The target is a DUF2188 domain-containing protein from Algoriphagus. The site bound by this antibody Fv is a patch of β-strands and adjoining loops, mostly near the target's C-terminus.

Target sequence: MSTKDISGDLKKKFMESIEFHKDHVHVVEMSEGWVIKREGSKKTIQTASSQEAAMKAIHELKNVSKVYVHPKVGDISIEKME

Starting antibody: VH: QVQLQESGPGLVKPSETLSLTCTVSGGSISSSSYDWGWIRQPPGKGLEWIGSINYSGSTYYNPSLKSRVTISVDTSKNQFSLKMNSMTAADTAVYYCARLPERPSKKKKRLRVSDKIYWGQGTLVTVSS VL: QSALTQPPSVSGAPGQRVAISCTGSSASIRSSLVIHWYQQLPRTAPKLLIYGDSIRPSGVPDRFSGSQSGTSASLVITGLQPEDEADYFCQSSNFNNGHSVFGTGTKVTVL

Backbone model:
């Protein structure tokens, strides 16, 4: 998992949003792992081998108020941050 | 697919108890992902959350109503119910049951968000002598 | 004690843009909420319009959009249509006590 863009379905969901909030982080399950990026950004912050590892990495980031978790299958979930 | 339907009396006398039942079809209350709520709307006014219950019987109530409200669930009948004591004219409203988003807790930092949120059609309850 | 405040009414001509704010009254409501929006057409039950701050259910036109940041949320309707005349409610839950909170409601009038 590298700096590649988020999947077409996820891009559609981002583009349907009127506003991009840099303090919102998205964690997206891809075929080879989990991709972490800030809302509205094309750049991958980092990748992780599991959802748990991705969330651990996010807890060390500055200025994160919400995390949106996008599994390949199933509902989106939202985690608030301090 | 999931459908909710309110049932109960449309007329309640002052000081008496309102009893309503919500019957759920097309899905099971036993899902831990959802909260099952009662909401009311006085004529021409906004929505007021009364309270909610999950499949295990855990309840949360609007503090302004808590002293007179009881919500219960019967998973074997796939129903949940509202009992509200000491009704007055101010309690005249349309009463809705709904499948609401997951209820947060201090142990559940992550909330599942889903478009599978449904409301009953509502039932008018008039409090009149 | 906790509330979500919305303007009582907004209006616009067909094709115009209207925006509805939804603001929490306490820090625990404002800073940690996930916001949902409901449309209530006259004499009908509310229906889910936007969930998880900004996500549109299938079948909701893309002229409806939502956002949430910090202390408030917004619902925006672009290209306003006569059928958009309805009441709109935001809803969230208090993360600390689990209570559900509905906004005060906004009537949208199409001129």
């Amino acid at each position: 998992m590298s700096t590649k863009d988020i999947s077409g379905d996820l891009k559609k969901k981002f583009m349907e949003s009127i506003e991009f909030h840099k303090d919102h982080v998205h964690v997206v399950e891809m075929s080879e792992g989990w991709v972490i990026k800030r809302e509205g950004s094309k750049k991958t912050i980092q990748t992780a081998s599991s959802q748990e590892a991705a969330m651990k990495a996010i807890h060390e980031l500055k200025n994160v108020s919400k995390v949106y978790v996008h599994p390949k299958v199933g509902d989106i979930s939202i985690e608030k941050m301090e | 697919q999931v459908q909710l339907q309110e049932s109960g009396p449309g007329l309640v006398k002052p000081s008496e108890t309102l009893s309503l039942t919500c019957t759920v079809s097309g899905g099971s209350i036993s899902s831990s992902s959802y909260d099952w709520g009662w909401i009311r709307q006085p004529p021409g006014k906004g929505l007021e959350w009364i309270g909610s219950i999950n499949y295990s019987g855990s309840t949360y109530y609007n503090p302004s109503l808590k002293s007179r409200v009881t919500i219960s669930v019967d998973t074997s009948k796939n129903q949940f119910s509202l009992k509200m004591n000491s009704m007055t004219a101010a309690d005249t409203a349309v009463y809705y049951c709904a499948r609401l988003p997951e209820r947060p807790s201090k142990k559940k930092k992550r909330l599942r968000v889903s478009d599978k949120i449904y409301w009953g059609q509502g039932t008018l309850v008039t409090v009149s002598s | 004690q906790s509330a979500l405040t919305q303007p009582p009414s907004v209006s616009g001509a067909p094709g115009q843009r209207v925006a509805i704010s939804c603001t929490g009254s306490s820090a625990s409501i404002r800073s940690s909420l996930v916001i949902h929006w409901y449309q209530q057409l006259p004499r009908t039950a509310p229906k889910l319009l936007i969930y998880g701050d900004s996500i549109r259910p299938s079948g909701v036109p893309d002229r409806f959009s939502g956002s949430q940041s910090g202390t408030s949320a917004s619902l925006v309707i672009t290209g306003l249509q006569p059928e958009d005349e309805a009441d709109y409610f935001c809803q969230s839950s208090n993360f600390n006590n689990g209570h559900s909170v509905f906004g005060t409601g906004t009537k949208v009038t199409v001129l």

Every structure and outcome here is a prediction, with no laboratory measurement behind it. Numbering runs sequentially along each chain rather than by an antibody scheme, and antibody residues are marked heavy or light.

At the start, CDR-H3 lies alongside a target strand, with heavy Leu111 and Val113 forming backbone hydrogen bonds to target Ile78 and Ile76. The light chain meets the same isoleucines and nearby target residues, including Lys66, Tyr68 and Lys80.

## Light 32 and 95

What does light Ser32→Tyr + Phe95→Glu, in CDR-L1 and CDR-L3, do to the starting design? The variant is predicted to bind more weakly and is set aside. Both original residues rest against target Lys80. Glutamate might seem a natural partner for lysine, but the variant cannot be placed reliably on the target. Lost aromatic packing or crowding by tyrosine could be responsible.

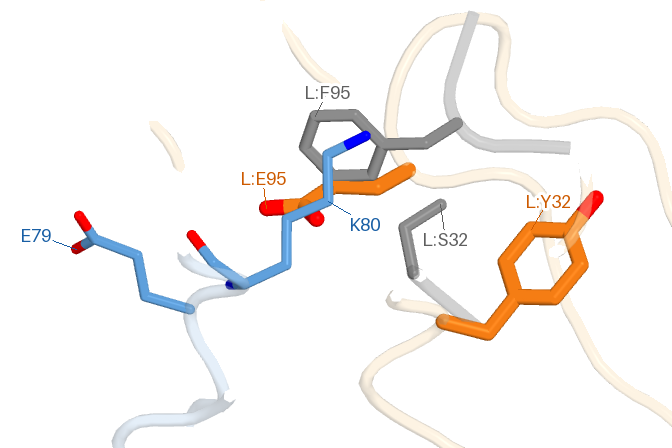
Light Ser32→Tyr + Phe95→Glu overlaid on the earlier pose near target Glu79 and Lys80, with old side chains gray, new ones orange and target residues blue. Here and below, any dashes link polar atoms that lie close in one sampled model; only those that persist from model to model count as bonds in the text.

## Heavy 109

How does heavy Lys109→Asn fare in CDR-H3? It is predicted to boost binding and gives the best design so far. The lysine only grazes target residues 78 to 80, whereas asparagine packs against target Lys80 and forms a backbone-to-backbone hydrogen bond with it. Light Phe95 also gains contact with target Ile78. Removing a positive charge near a target lysine plausibly lets the strand pairing extend.

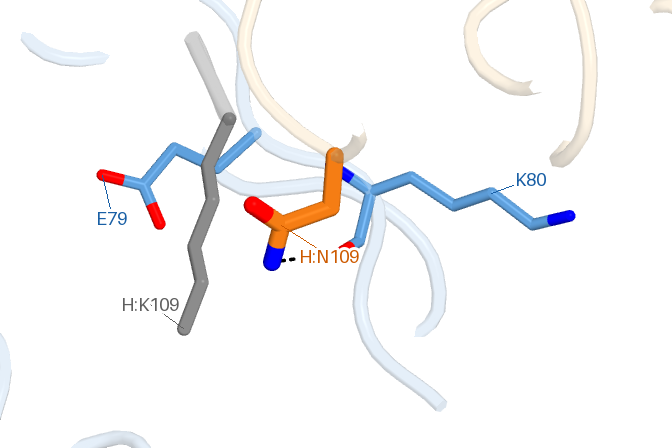
Heavy Lys109→Asn beside target Glu79 and Lys80.

## Heavy 113

What does one extra carbon do in heavy Val113→Leu? It is predicted to diminish binding, so valine stays. Leucine keeps the backbone bond to target Ile76 and the packing on Ile76 and Ile78, and even adds target Ser77. These contacts do not explain the loss; perhaps β-branched valine better suits an extended backbone.

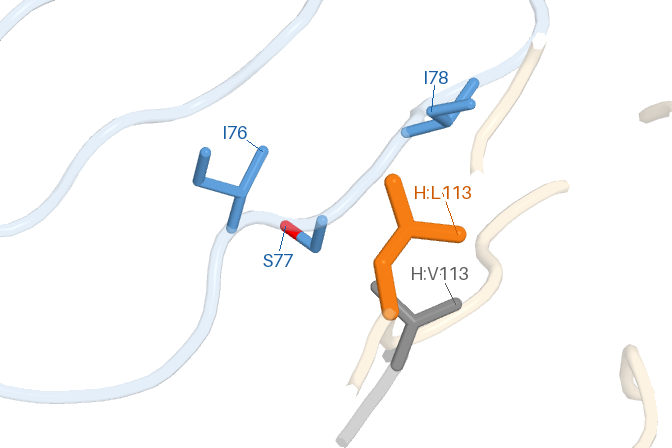
Heavy Val113→Leu with target Ile76, Ser77 and Ile78.

## Heavy 111 and 117

What about heavy Leu111→Ile + Ile117→Ala, both in CDR-H3? This variant is predicted to bind more tightly, and both mutations carry forward. The contacts look unchanged: heavy 111 keeps its backbone bond to target Ile78, and heavy 117 has no lasting target contact either way. Isoleucine may favor the strand shape, or alanine may help the loop settle, but neither is tested alone.

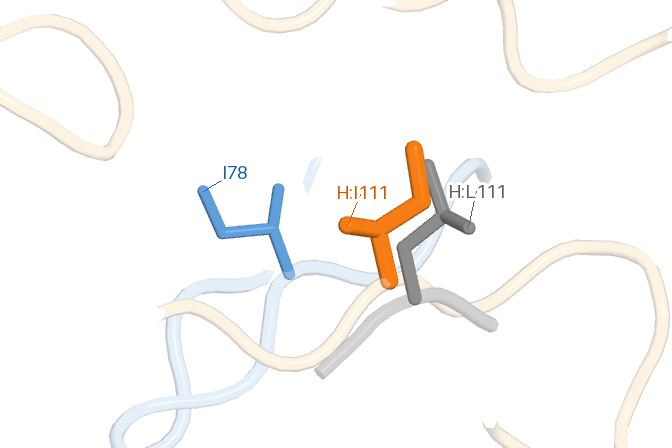
Heavy Leu111→Ile next to target Ile78.

## Heavy 110 and light 95

What happens when two large side chains shrink, in heavy Arg110→Gly + light Phe95→Ala? The pair is predicted to diminish binding and is dropped. Glycine gives up arginine's salt bridge to target Glu79 and its packing on Ser77, while alanine loses the ring's contacts with target Ile78, Glu79 and Lys80. The antibody shifts, and heavy Asn109 stops packing against target Lys80. Either mutation could account for the result.

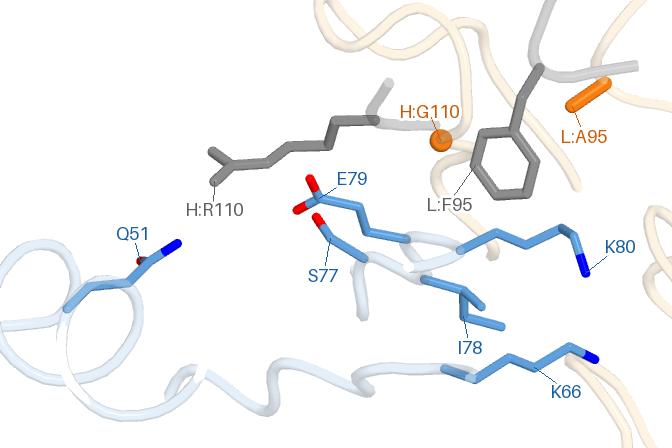
Heavy Arg110→Gly + light Phe95→Ala, with target residues including Ser77, Ile78, Glu79 and Lys80.

## Light 33 and 53

Where does light Leu33→Pro + Asp53→Lys lead? The variant is predicted to bind far more weakly and is discarded. In the best design so far, light Leu33 hydrogen-bonds through its backbone to target Lys66. Light Asp53, in CDR-L2, forms a salt bridge with that lysine and both hydrogen-bonds to and packs against target Tyr68. The variant has no dependable pose, but charge reversal would probably repel target Lys66, and proline could distort CDR-L1.

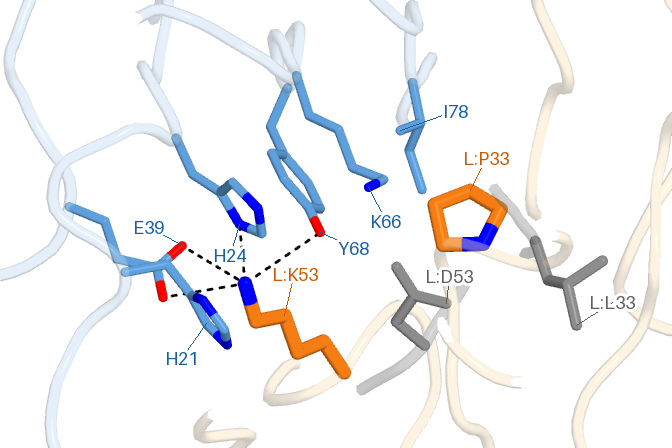
Light Leu33→Pro + Asp53→Lys, with target residues including Lys66, Tyr68 and Ile78.

## Light 95

Does the added hydroxyl of light Phe95→Tyr help or hurt? It is predicted to diminish binding, and phenylalanine remains. Tyrosine trades packing on target Ile78, Glu79 and Lys80 for a hydrogen bond to target Glu82. The pose moves and new light-chain contacts form, but heavy Asn109 loses its packing on target Lys80, and light Gln68 its hydrogen bond to target His21. The gains apparently fail to repay the losses.

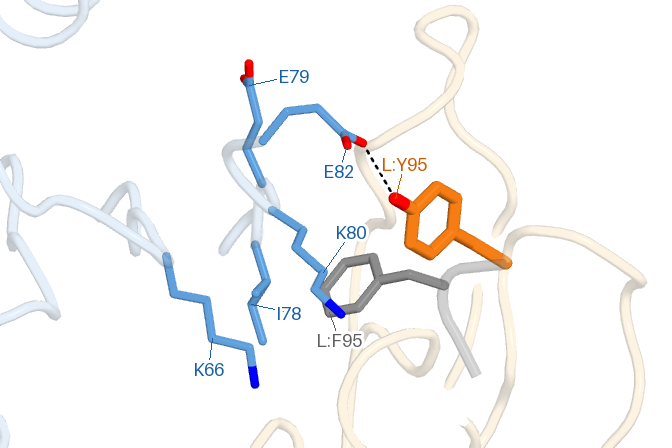
Light Phe95→Tyr among target Lys66, Ile78, Glu79, Lys80 and Glu82.

## Heavy 109 and light 29

How does heavy Asn109→Glu + light Ile29→Leu compare? It is predicted to bind more weakly, so neither mutation is kept. Glutamate preserves the backbone bond to target Lys80 but loses the packing, despite its complementary charge. In CDR-L1, light 29 loses a glancing contact with target Lys66. Nearby target acids may disfavor glutamate, though the light mutation could also contribute.

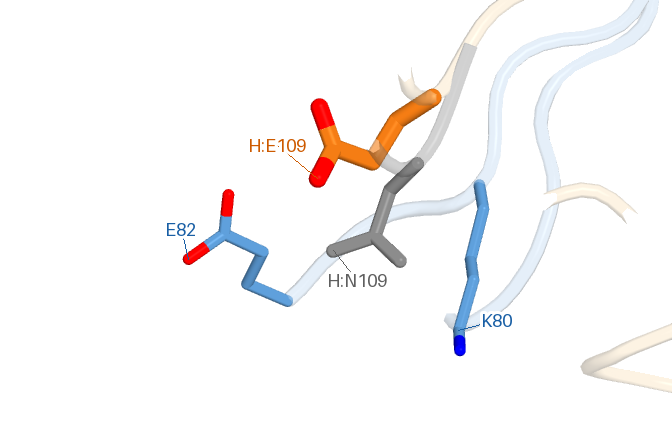
Heavy Asn109→Glu near target Lys80 and Glu82.

## Heavy 111 and light 30

What follows from heavy Ile111→Phe + light Arg30→Lys? Together they are predicted to diminish binding, and the best design so far stands. Phenylalanine keeps the backbone bond to target Ile78 without adding packing. Lysine, though still positive, loses arginine's salt bridge to target Asp23, and light Phe95 slips off target Ile78. The effects of the two mutations cannot be separated.

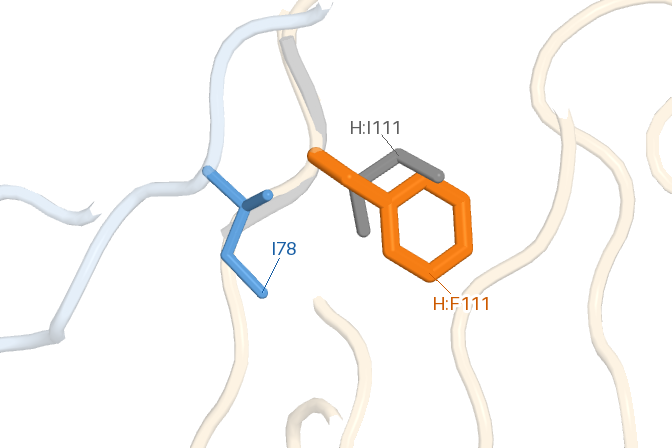
Heavy Ile111→Phe beside target Ile78.

## Light 53

Can serine stand in for aspartate, in light Asp53→Ser? The variant is predicted to bind far more weakly, so aspartate stays. Serine can form hydrogen bonds but cannot replace the salt bridge to target Lys66, and it may be too short to reach target Tyr68. No trustworthy pose emerges. This single mutation suggests that the aspartate anchors the interface.

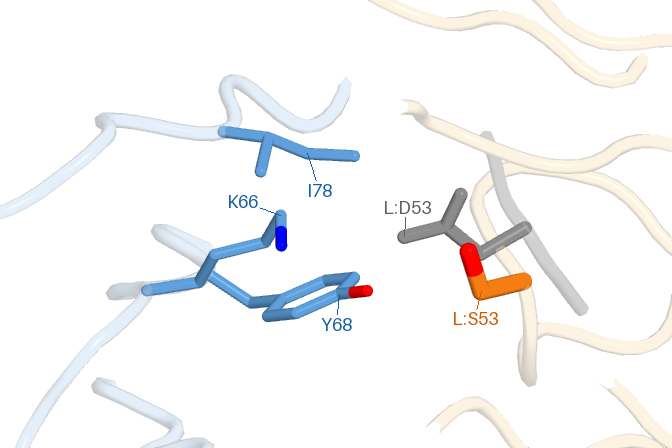
Light Asp53→Ser with target Lys66, Tyr68 and Ile78.

## Light 55 and 99

Which way does light Ile55→Leu + His99→Val go? The pair is predicted to boost binding and joins the best design so far. In CDR-L2, leucine rests on target Ile76 just as isoleucine does; in CDR-L3, neither residue at light 99 steadily touches the target. The contacts leave the gain unexplained, although a subtle change in fit or loop shape is possible.

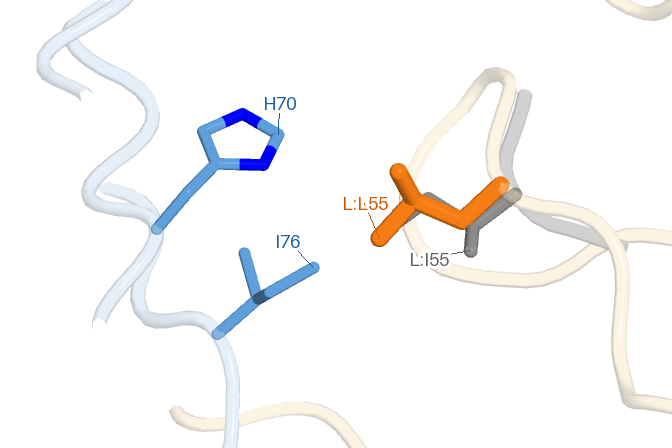
Light Ile55→Leu near target His70 and Ile76.

## Heavy 113 and light 52

What does added bulk do in heavy Val113→Tyr + light Gly52→Leu? This variant is predicted to bind more weakly and is left behind. Leucine packs against target Tyr68, Ile76 and Ile78, where glycine makes little contact, and further packing appears elsewhere. However, tyrosine keeps its backbone bond to target Ile76 without packing on it, light Asp53 stops packing on target Tyr68, and light Gln68 loses its hydrogen bond to target Lys66. The larger residues may displace more useful contacts than they create.

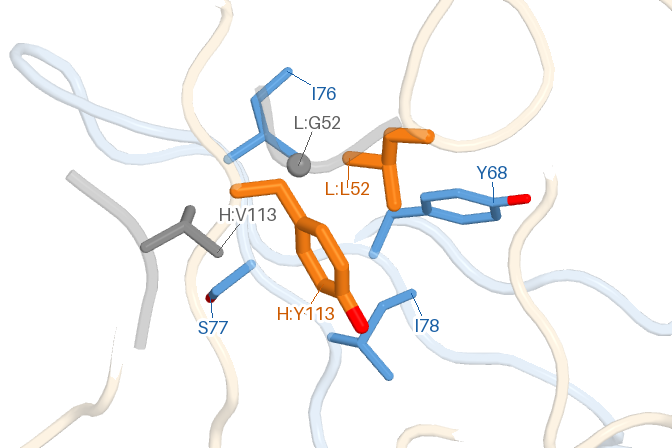
Heavy Val113→Tyr + light Gly52→Leu with target Tyr68, Ile76, Ser77 and Ile78.

## Light 30 and 33

And smaller residues in CDR-L1, light Arg30→Gly + Leu33→Thr? The result is predicted to bind more tightly, and both are kept. By this stage light Arg30 has no steady target partner, so there is no stable salt bridge to lose. Glycine adds a backbone hydrogen bond to target Lys66, while threonine retains the existing one. Heavy Arg112 gains packing on target Asp75, and light Phe95 loses it on target Glu79. Glycine's flexibility may help the loop turn toward the lysine, though threonine could share the credit.

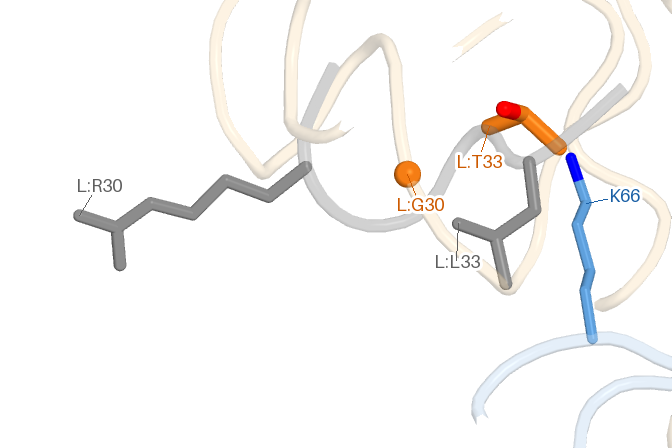
Light Arg30→Gly + Leu33→Thr near target Lys66, with the earlier antibody overlaid on the new pose.

## Heavy 115

Does removing a CDR-H3 charge with heavy Asp115→Asn matter? Predicted binding is about the same, and the mutation is not adopted. Neither residue holds a target contact. Heavy Arg112 loses its packing on target Asp75, apparently at little cost.

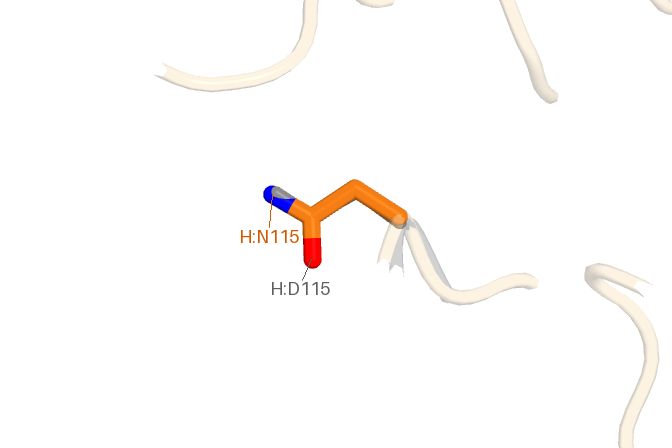
Heavy Asp115→Asn, with no target residue close enough to show.

## Heavy 33

What does heavy Ser33→Gly do in CDR-H1? It is predicted to leave binding essentially unchanged, so serine stays. Neither residue engages the target steadily, which fits a position outside the interface.

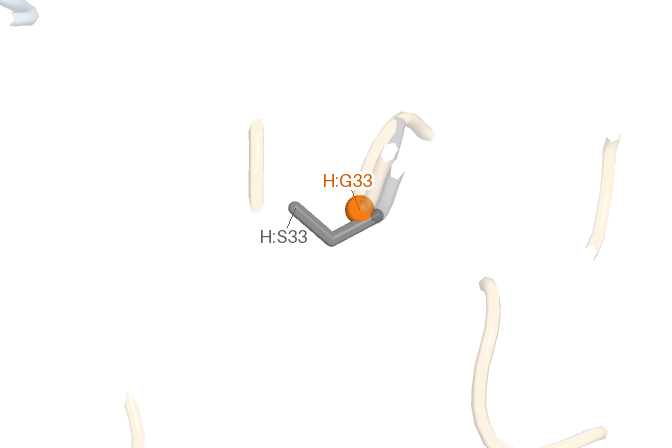
Heavy Ser33→Gly, with the earlier antibody overlaid on the new pose and no target residue near enough to draw.

## The resulting design

The best design overall carries heavy Lys109→Asn + Leu111→Ile + Ile117→Ala and light Arg30→Gly + Leu33→Thr + Ile55→Leu + His99→Val. It is predicted to bind far more tightly than the start, with a confidently modelled interface.

Final sequence: VH: QVQLQESGPGLVKPSETLSLTCTVSGGSISSSSYDWGWIRQPPGKGLEWIGSINYSGSTYYNPSLKSRVTISVDTSKNQFSLKMNSMTAADTAVYYCARLPERPSKKKNRIRVSDKAYWGQGTLVTVSS VL: QSALTQPPSVSGAPGQRVAISCTGSSASIGSSTVIHWYQQLPRTAPKLLIYGDSLRPSGVPDRFSGSQSGTSASLVITGLQPEDEADYFCQSSNFNNGVSVFGTGTKVTVL

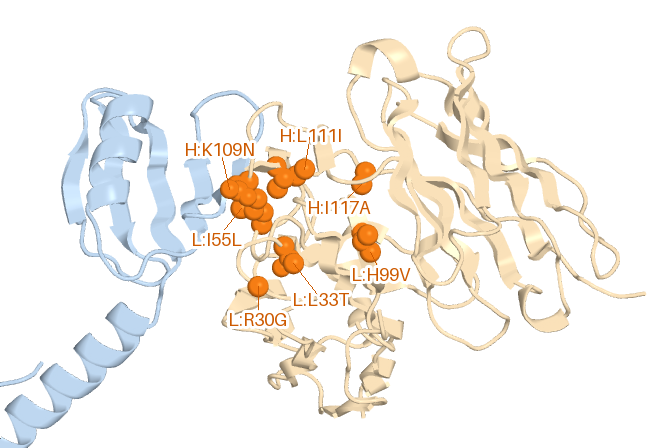
The final complex, with the target pale blue, the antibody pale orange and side chains that differ from the start as orange spheres.

So what does this target want? The predictions favor a CDR-H3 that pairs backbone to backbone with target Lys80, Ile78 and Ile76 through heavy 109, 111 and 113. Neutral asparagine does best at the first position, and the best design has β-branched residues at the other two, with heavy Arg110 bridging to target Glu79.

On the light chain, they most clearly favor aspartate at 53, facing target Lys66 and Tyr68, with backbone bonds from light 30 and 33 also holding that lysine. Nonpolar side chains complete the patch: light Val34 on target Ile78, light Leu55 on target Ile76 and light Phe95 on target Lys80.

They disfavor losing the negative charge at light 53, enlarging heavy Val113 or replacing light Phe95, even with tyrosine. Extra contacts alone do not ensure tighter predicted binding.